# Fitting a helical minibinder to an ArsR family regulator

The surface this binder covers is a short loop and the helix that follows it, bordered by neighbouring helices and strands. Proline, glycine and alanine form a compact, mostly nonpolar patch where the loop meets the helix, and polar and charged side chains surround it. The target is a DNA-binding transcriptional regulator of the ArsR family, from Actinomycetes.

Target sequence: MTLVATPQQQRTAPPDADLDHAVEVLRLLADRTRLAILAMLDGTEMSVTAIAAALDRPGPAVSQHLAKLRAGRLVTARRDGTTMYYGQPDEHVAALVTNVLHHTEHVLYATPPHHR

Starting minibinder, 79 residues: GRERRREKLVRLARRFQEAIARDDDEAIDRYAALLGAELLAQGFDPAEINAVFEIYAQLPDAATVDEIIEMFRRFLDER

Computed backbone of the complex, before any changes:
């Protein structure tokens, strides 16, 4: 390899399959309850009972939201005896949820420091 | 009687699953509460109720409302 002139800049869209998957993830996140569930699972695991108590929502309703998140691979489930514990699958999901909530906090509660 | 009570559970379960299919949070919460209360009134204990709902929450995405209700009917028959 030698130092060769960088090709003139070229922009291409992500593959269609990647965009289709990303849109599905965004559709799952576009729900107040599912977003709250994901935020509560940051760094921890919770049972349906614990999640339902925290949200003051019926357990079966929470279970159905978890099923949708699990189908979209936004949560994992681990059985311990008769109880299922749910958590986030990786740091990417955690960062996604954090970034969305952080952006809205910035909009709602802070004046950008660059405005003088 | 027993058959009338069974059909009430099935009707509530169907309404619940239909609400899920259309992603209607208010209806999901309402029918989840009504179904849970009716199960308790009919003698199901809370652990049994929780286990049933967690099992059904793990069903494949392709399962139709009718398929889910048929599984629920089998659960009721086994009790």
């Amino acid at each position: 390899m030698t130092l060769v002139a960088t090709p003139q800049q070229q922009r291409t869209a992500p593959p269609d399959a990647d965009l289709d998957h990303a849109v599905e993830v965004l559709r799952l996140l576009a729900d107040r309850t599912r977003l709250a569930i994901l935020a509560m699972l940051d760094g921890t695991e919770m049972s349906v009972t614990a999640i339902a108590a925290a949200l003051d929502r019926p357990g079966p309703a929470v279970s159905q939201h978890l099923a949708k998140l699990r189908a979209g691979r936004l949560v994992t489930a681990r059985r311990d005896g008769t109880t299922m514990y749910y958590g986030q699958p990786d740091e990417h999901v955690a960062a996604l949820v954090t970034n969305v909530l952080h952006h809205t906090e910035h909009v709602l509660y802070a004046t950008p420091p660059h405005h003088r | 009687g027993r058959e009338r009570r069974r059909e009430k559970l099935v009707r509530l379960a169907r309404r619940f699953q239909e609400a899920i299919a259309r992603d209607d949070d208010e209806a999901i919460d309402r029918y989840a509460a009504l179904l849970g209360a009716e199960l308790l009134a009919q003698g199901f204990d809370p652990a049994e109720i929780n286990a049933v709902f967690e099992i059904y929450a793990q069903l494949p995405d392709a399962a139709t409302v009718d398929e889910i209700i048929e599984m629920f009917r089998r659960f009721l028959d086994e009790r």

In the starting design, the binder's Phe16, Ala32 and Phe53, each from a different helix, gather around target Pro60. Binder Ile20 rests against target Gln64, while binder Asp23 and Asp29 form salt bridges with basic residues nearby.

Every structure here, like every gain, loss or lack of change in binding, is a computational estimate rather than a measurement. Each variant carries one mutation in the binder and is compared with the baseline, the best design up to that point.

## 1. Q58I

Introducing Q58I is predicted to leave binding to the target intact. Gln58, on the binder's third helix, only grazes target Arg70 and Met84, and isoleucine keeps just the faint contact with Arg70. Such a peripheral position seems to offer a hydrophobic side chain little to settle against, and the starting design remains the baseline.

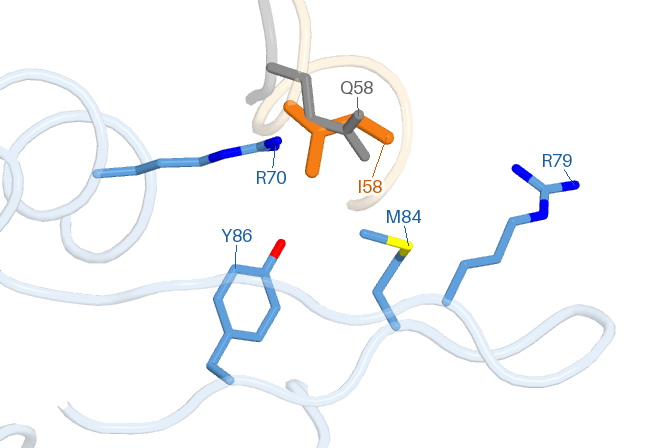
Q58I with target Arg70, Arg79, Met84 and Tyr86, showing the old side chain in gray, the new one in orange and the target's residues in blue. Here and below, any dashes link polar atoms that lie close in one sampled model; the text goes by what most predictions agree on, which may be fewer bonds.

## 2. F53Y

Within the binder, the F53Y change does not appreciably alter predicted affinity. Phe53, also on the third helix, lies against target Pro60, and tyrosine does the same. Aromatic rings generally pair well with proline, and the added hydroxyl finds no partner on the target. The baseline keeps phenylalanine.

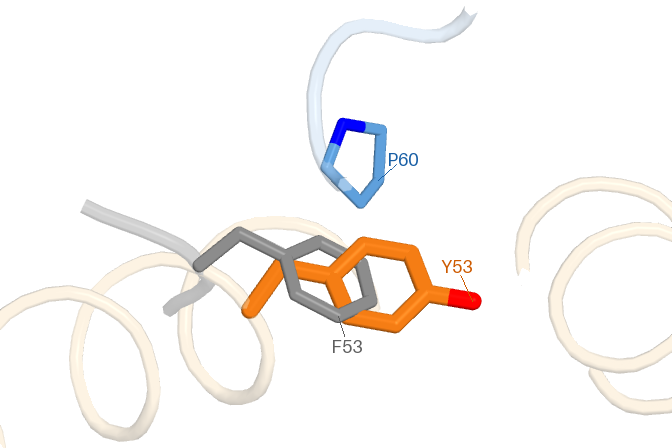
F53Y beside target Pro60.

## 3. F53W

What F53W produces in the model is essentially unaltered binding. Tryptophan keeps the contact with target Pro60, extends to Gly59 and adds a backbone hydrogen bond with target Ser63. The extra contacts bring no clear advantage, so the mutation is not carried forward.

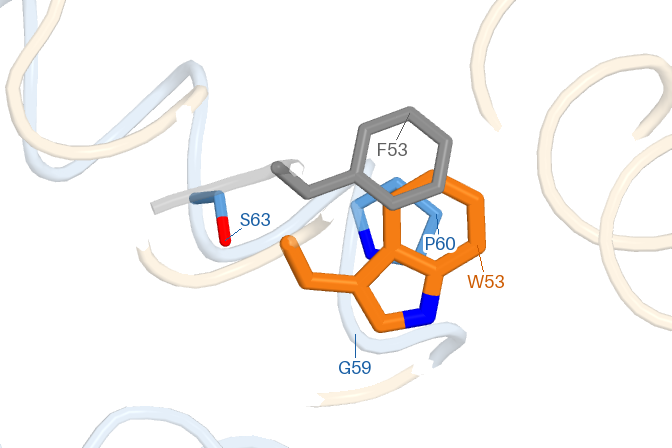
F53W with target Gly59, Pro60 and Ser63.

## 4. A57G

Compared with the baseline, the binder carrying A57G shows about the same computed affinity. Ala57, on the third helix, sits against target Ser63, whereas glycine only brushes target Ala67. The alanine's methyl group apparently contributes little in this design, and the baseline stands.

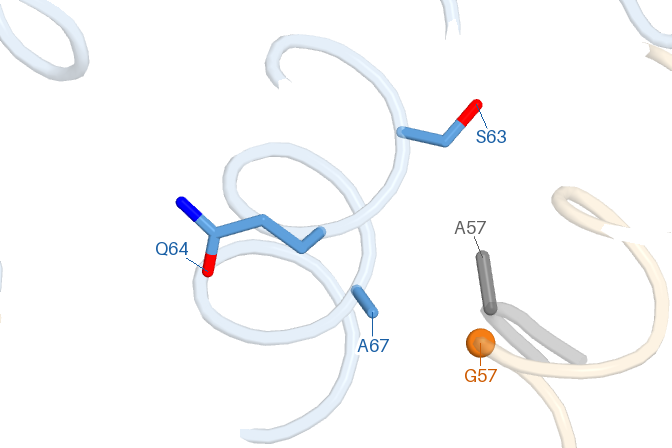
A57G with target Ser63, Gln64 and Ala67.

## 5. A32K

The predicted effect of A32K on binding is negative. Ala32, on the binder's second helix, nestles among target Pro58, Pro60 and Ala61. The lysine variant cannot be placed reliably on the target, so its contacts are unknown, but a long, charged side chain is probably a poor match for this snug, nonpolar spot. Alanine stays.

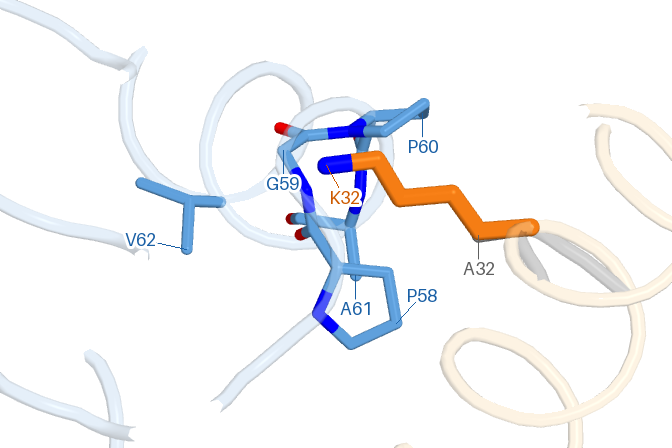
A32K, with the variant laid onto the earlier design's pose, beside target Pro58 through Val62.

## 6. G36Q

Introducing G36Q is predicted to raise binding greatly. Gly36, a turn beyond Ala32 on the second helix, has no consistent contact with the target. Glutamine reaches across to lie against target Pro58 and hydrogen bond to the backbone of target Gly59. Elsewhere, binder Glu54 gains a hydrogen bond to target Tyr86, and binder Ala57 meets target Gln64.

An amide is a good partner for exposed backbone at the start of a helix, and replacing glycine may also steady the binder's own helix. This variant becomes the baseline.

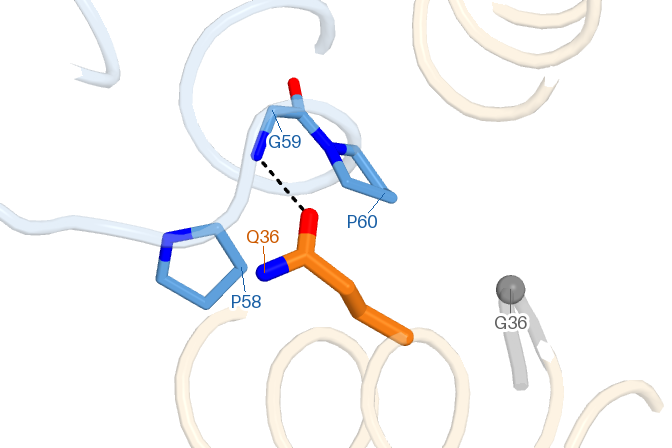
G36Q with target Pro58, Gly59 and Pro60.

## 7. I28M

Within the binder, the I28M change increases modelled affinity. In the baseline, Ile28 on the second helix touches target Gln64. Methionine holds that contact and also reaches target His65, probably because its unbranched chain is longer and more flexible.

Binder Asp29 now meets target Pro58 as well, although binder Asp23 comes close to the like charge of target Asp31. I28M joins G36Q in the baseline.

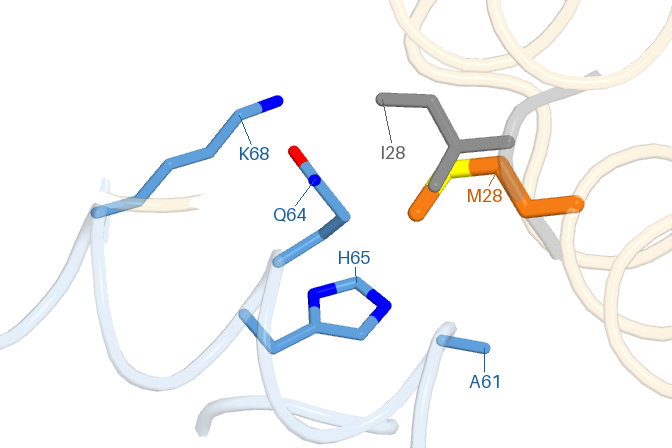
I28M with target Ala61, Gln64, His65 and Lys68.

## 8. I49K

What I49K produces is much weaker predicted binding. Ile49, on the third helix, makes only glancing contact with target Pro60, and lysine makes no lasting contact at all. Further along that helix, the hydrogen bonds from Asn50 to target Thr49 and from Glu54 to target Tyr86 disappear, as does the contact of Ala57 with target Gln64.

A new backbone hydrogen bond between binder Ile20 and target Lys68 does not compensate. Isoleucine may help seat the third helix in a way a charged residue cannot, and it is retained.

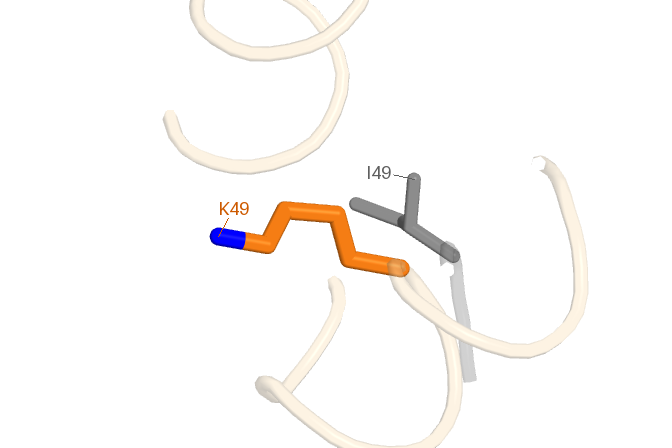
I49K, with the old binder laid onto the new pose and no target residue close enough to be drawn.

## 9. I20M

Relative to the baseline, the binder carrying I20M shows a loss of predicted affinity. At this first-helix position, both isoleucine and methionine lean on target Gln64, so the contacts do not explain the difference. The baseline keeps Ile20.

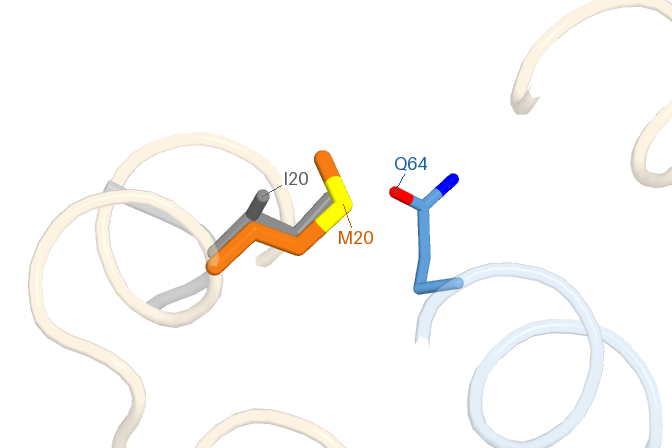
I20M beside target Gln64.

## 10. A32D

The computed effect of A32D on binding is strongly negative. Alanine fits against target Pro58, Pro60 and Ala61, but aspartate, like lysine before it, yields no dependable model of the complex. Since both charges fare poorly, the likely requirement is a small, uncharged side chain that can be buried at little cost. The mutation is dropped.

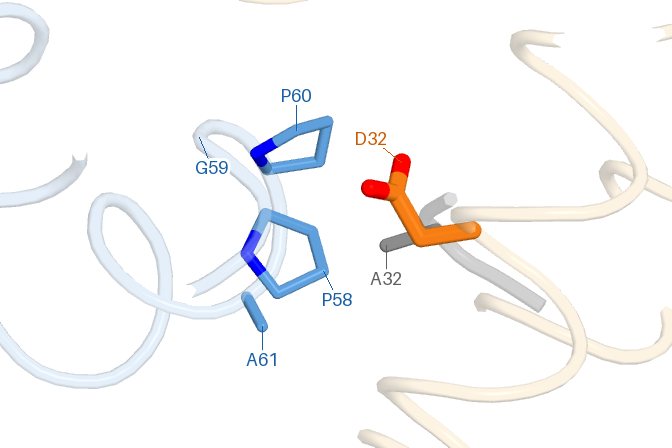
A32D with target Pro58, Gly59, Pro60 and Ala61.

## 11. F53Y

Introducing F53Y, this time alongside G36Q and I28M, is expected to lower binding sharply. The ring still lies on target Pro60, but binder Asn50 loses its hydrogen bond to target Thr49, and binder Glu54 parts from target Val48 and Tyr86. Binder Ile20 gains a backbone hydrogen bond with target Lys68.

The same mutation is neutral in the starting design. Perhaps the third helix now sits in a way that leaves less freedom to accommodate a hydroxyl, which would make the tolerance depend on the rest of the binder. Phenylalanine stays.

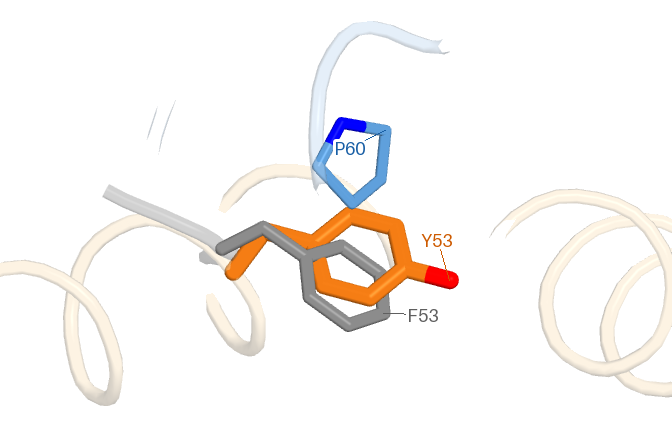
F53Y next to target Pro60.

## 12. F53L

Within the binder, the F53L change greatly decreases predicted affinity. Leucine still touches target Pro60, but binder Met28 and Ala57 both lose target Gln64, and binder Glu54 loses its hydrogen bond to target Tyr86. New contacts from binder Phe16 to target Ala61 and from binder Ile20 to target Lys68 do not offset this.

Being hydrophobic is apparently not enough here, and the size and flatness of the phenyl ring may matter. The baseline is unchanged.

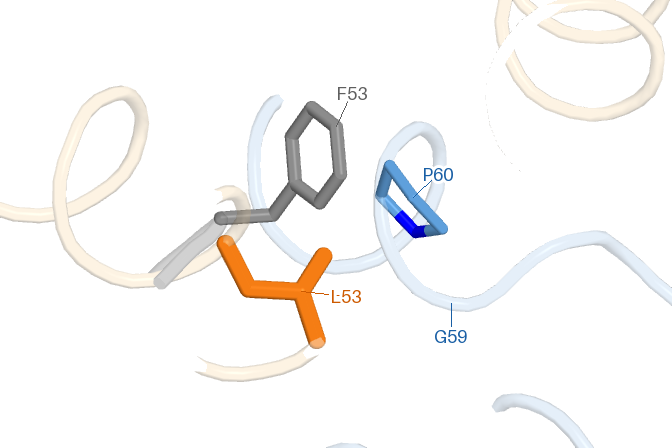
F53L with target Gly59 and Pro60.

## 13. A57S

What A57S produces is modelled binding much like the baseline's. Serine sits against target Ser63 and Gln64 just as alanine does. Binder Phe16 picks up target Ala61, and binder Ile20 forms a backbone hydrogen bond with target Lys68, with no clear benefit. Small side chains seem largely interchangeable at position 57, and alanine is kept.

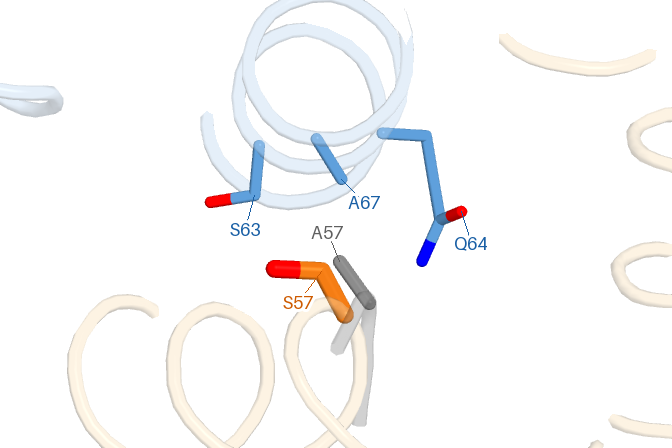
A57S with target Ser63, Gln64 and Ala67.

## 14. D25P

In comparison to the baseline, the binder carrying D25P shows a large loss of computed affinity. Asp25, near the start of the second helix, hydrogen bonds to target Thr33 and His65 despite lying close to target Asp31. With proline, the binder adopts a different pose, in which this residue touches target Met84.

Proline cannot make those hydrogen bonds and also constrains the backbone, either of which could disfavor the original arrangement. Aspartate remains.

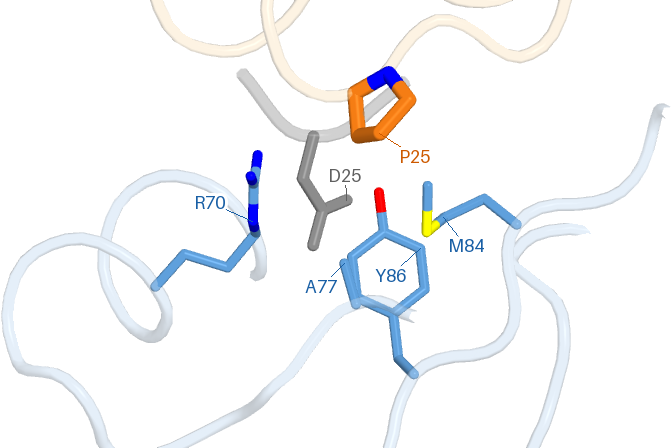
D25P, with the old binder laid onto the new pose, near target Arg70, Ala77, Met84 and Tyr86.

## 15. A57R

The effect of A57R on predicted binding is sharply negative. Where alanine touches target Ser63 and Gln64, arginine lies against target Ser63 and Tyr86 and hydrogen bonds to both. Binder Ile20 also gains its backbone hydrogen bond with target Lys68.

However, binder Glu54 loses target Tyr86 and Val48, and binder Asn50 loses its hydrogen bond to target Thr49. At a site that accepts glycine, alanine and serine, the bulky arginine seems to make its contacts at its neighbours' expense. It is not kept.

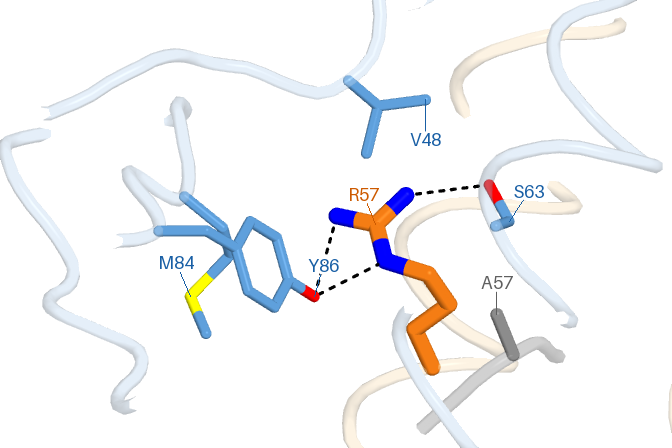
A57R, with the old binder laid onto the new pose, near target Val48, Ser63, Met84 and Tyr86.

## 16. D29E

Introducing D29E is predicted to raise binding to the target. Asp29, on the second helix, rests against target Arg57 and Pro58 and forms a salt bridge with the arginine. Glutamate keeps the bridge, hydrogen bonds to target Thr33 and His65, and lies against that histidine. Its extra methylene probably gives it the reach to serve these partners together, although it also approaches the negative charge of target Asp31.

Nearby, binder Asp25 trades its hydrogen bond to target His65 for salt bridges with target Arg34 and Lys68, and binder Asp23 is no longer close to target Asp31. Binder Met28 gains target Ala61, while binder Ala32 loses target Pro58. D29E is carried into the baseline.

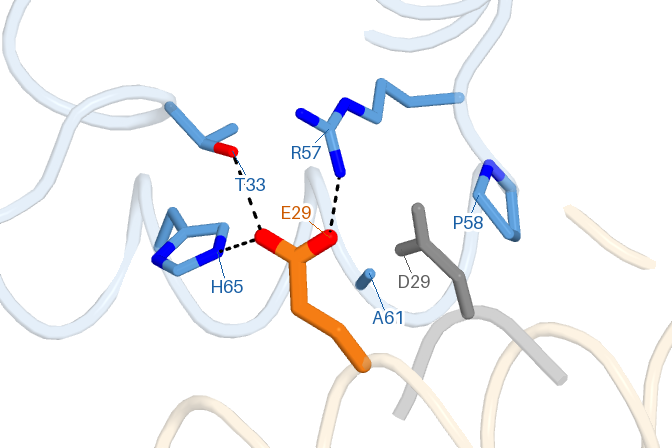
D29E with target Thr33, Arg57, Pro58, Ala61 and His65.

## 17. F53E

Within the binder, the F53E change decreases expected affinity by a wide margin. Glutamate touches target Gly59 as well as Pro60, but it replaces an aromatic ring with a charge on a largely nonpolar surface, where shedding water is likely to be costly. Binder Phe16 also loses target Gln64, and binder Glu29 no longer lies against target His65 or near Asp31. The baseline keeps Phe53.

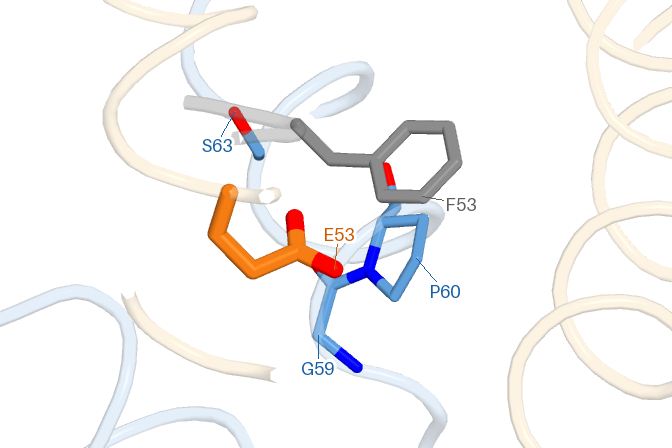
F53E with target Gly59, Pro60 and Ser63.

## The final design

The best design combines G36Q, I28M and D29E, all on the second helix. It is predicted to bind far better than the start, and its interface is modelled with confidence.

Final sequence: GRERRREKLVRLARRFQEAIARDDDEAMERYAALLQAELLAQGFDPAEINAVFEIYAQLPDAATVDEIIEMFRRFLDER

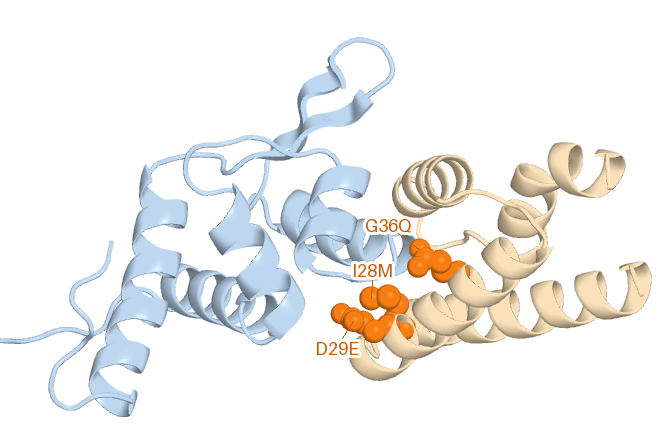
The whole final complex, with the target in pale blue, the binder in pale orange and the side chains that differ from the start as orange spheres.

## What this target wants from a binder

The predictions favor a nonpolar cradle around target Pro60, built from binder Phe16, Ala32, Ile49 and Phe53. Position 32 does best small and uncharged, and position 49 hydrophobic. Phenylalanine is the safest choice at 53: tyrosine and tryptophan are tolerated in the starting design, but tyrosine and leucine fare badly once G36Q and I28M are present.

Around that centre, the models favor second-helix side chains with enough reach. Binder Gln36 finds the backbone of target Gly59, Met28 spans target Ala61, Gln64 and His65, and Glu29 links target Thr33, Arg57 and His65. The binder's Asp23 and Asp25 supply negative charge for the target's basic edge at Arg34 and Lys68, and isoleucine is preferred to methionine at binder position 20.

The changes to avoid, according to the predictions, are charges at binder positions 32, 49 and 53, proline at 25 and a bulky residue such as arginine at 57. The hydrogen bonds from binder Asn50 and Glu54 to target Thr49 and Tyr86 also look worth protecting, since several of the largest predicted losses come with the disappearance of one or both.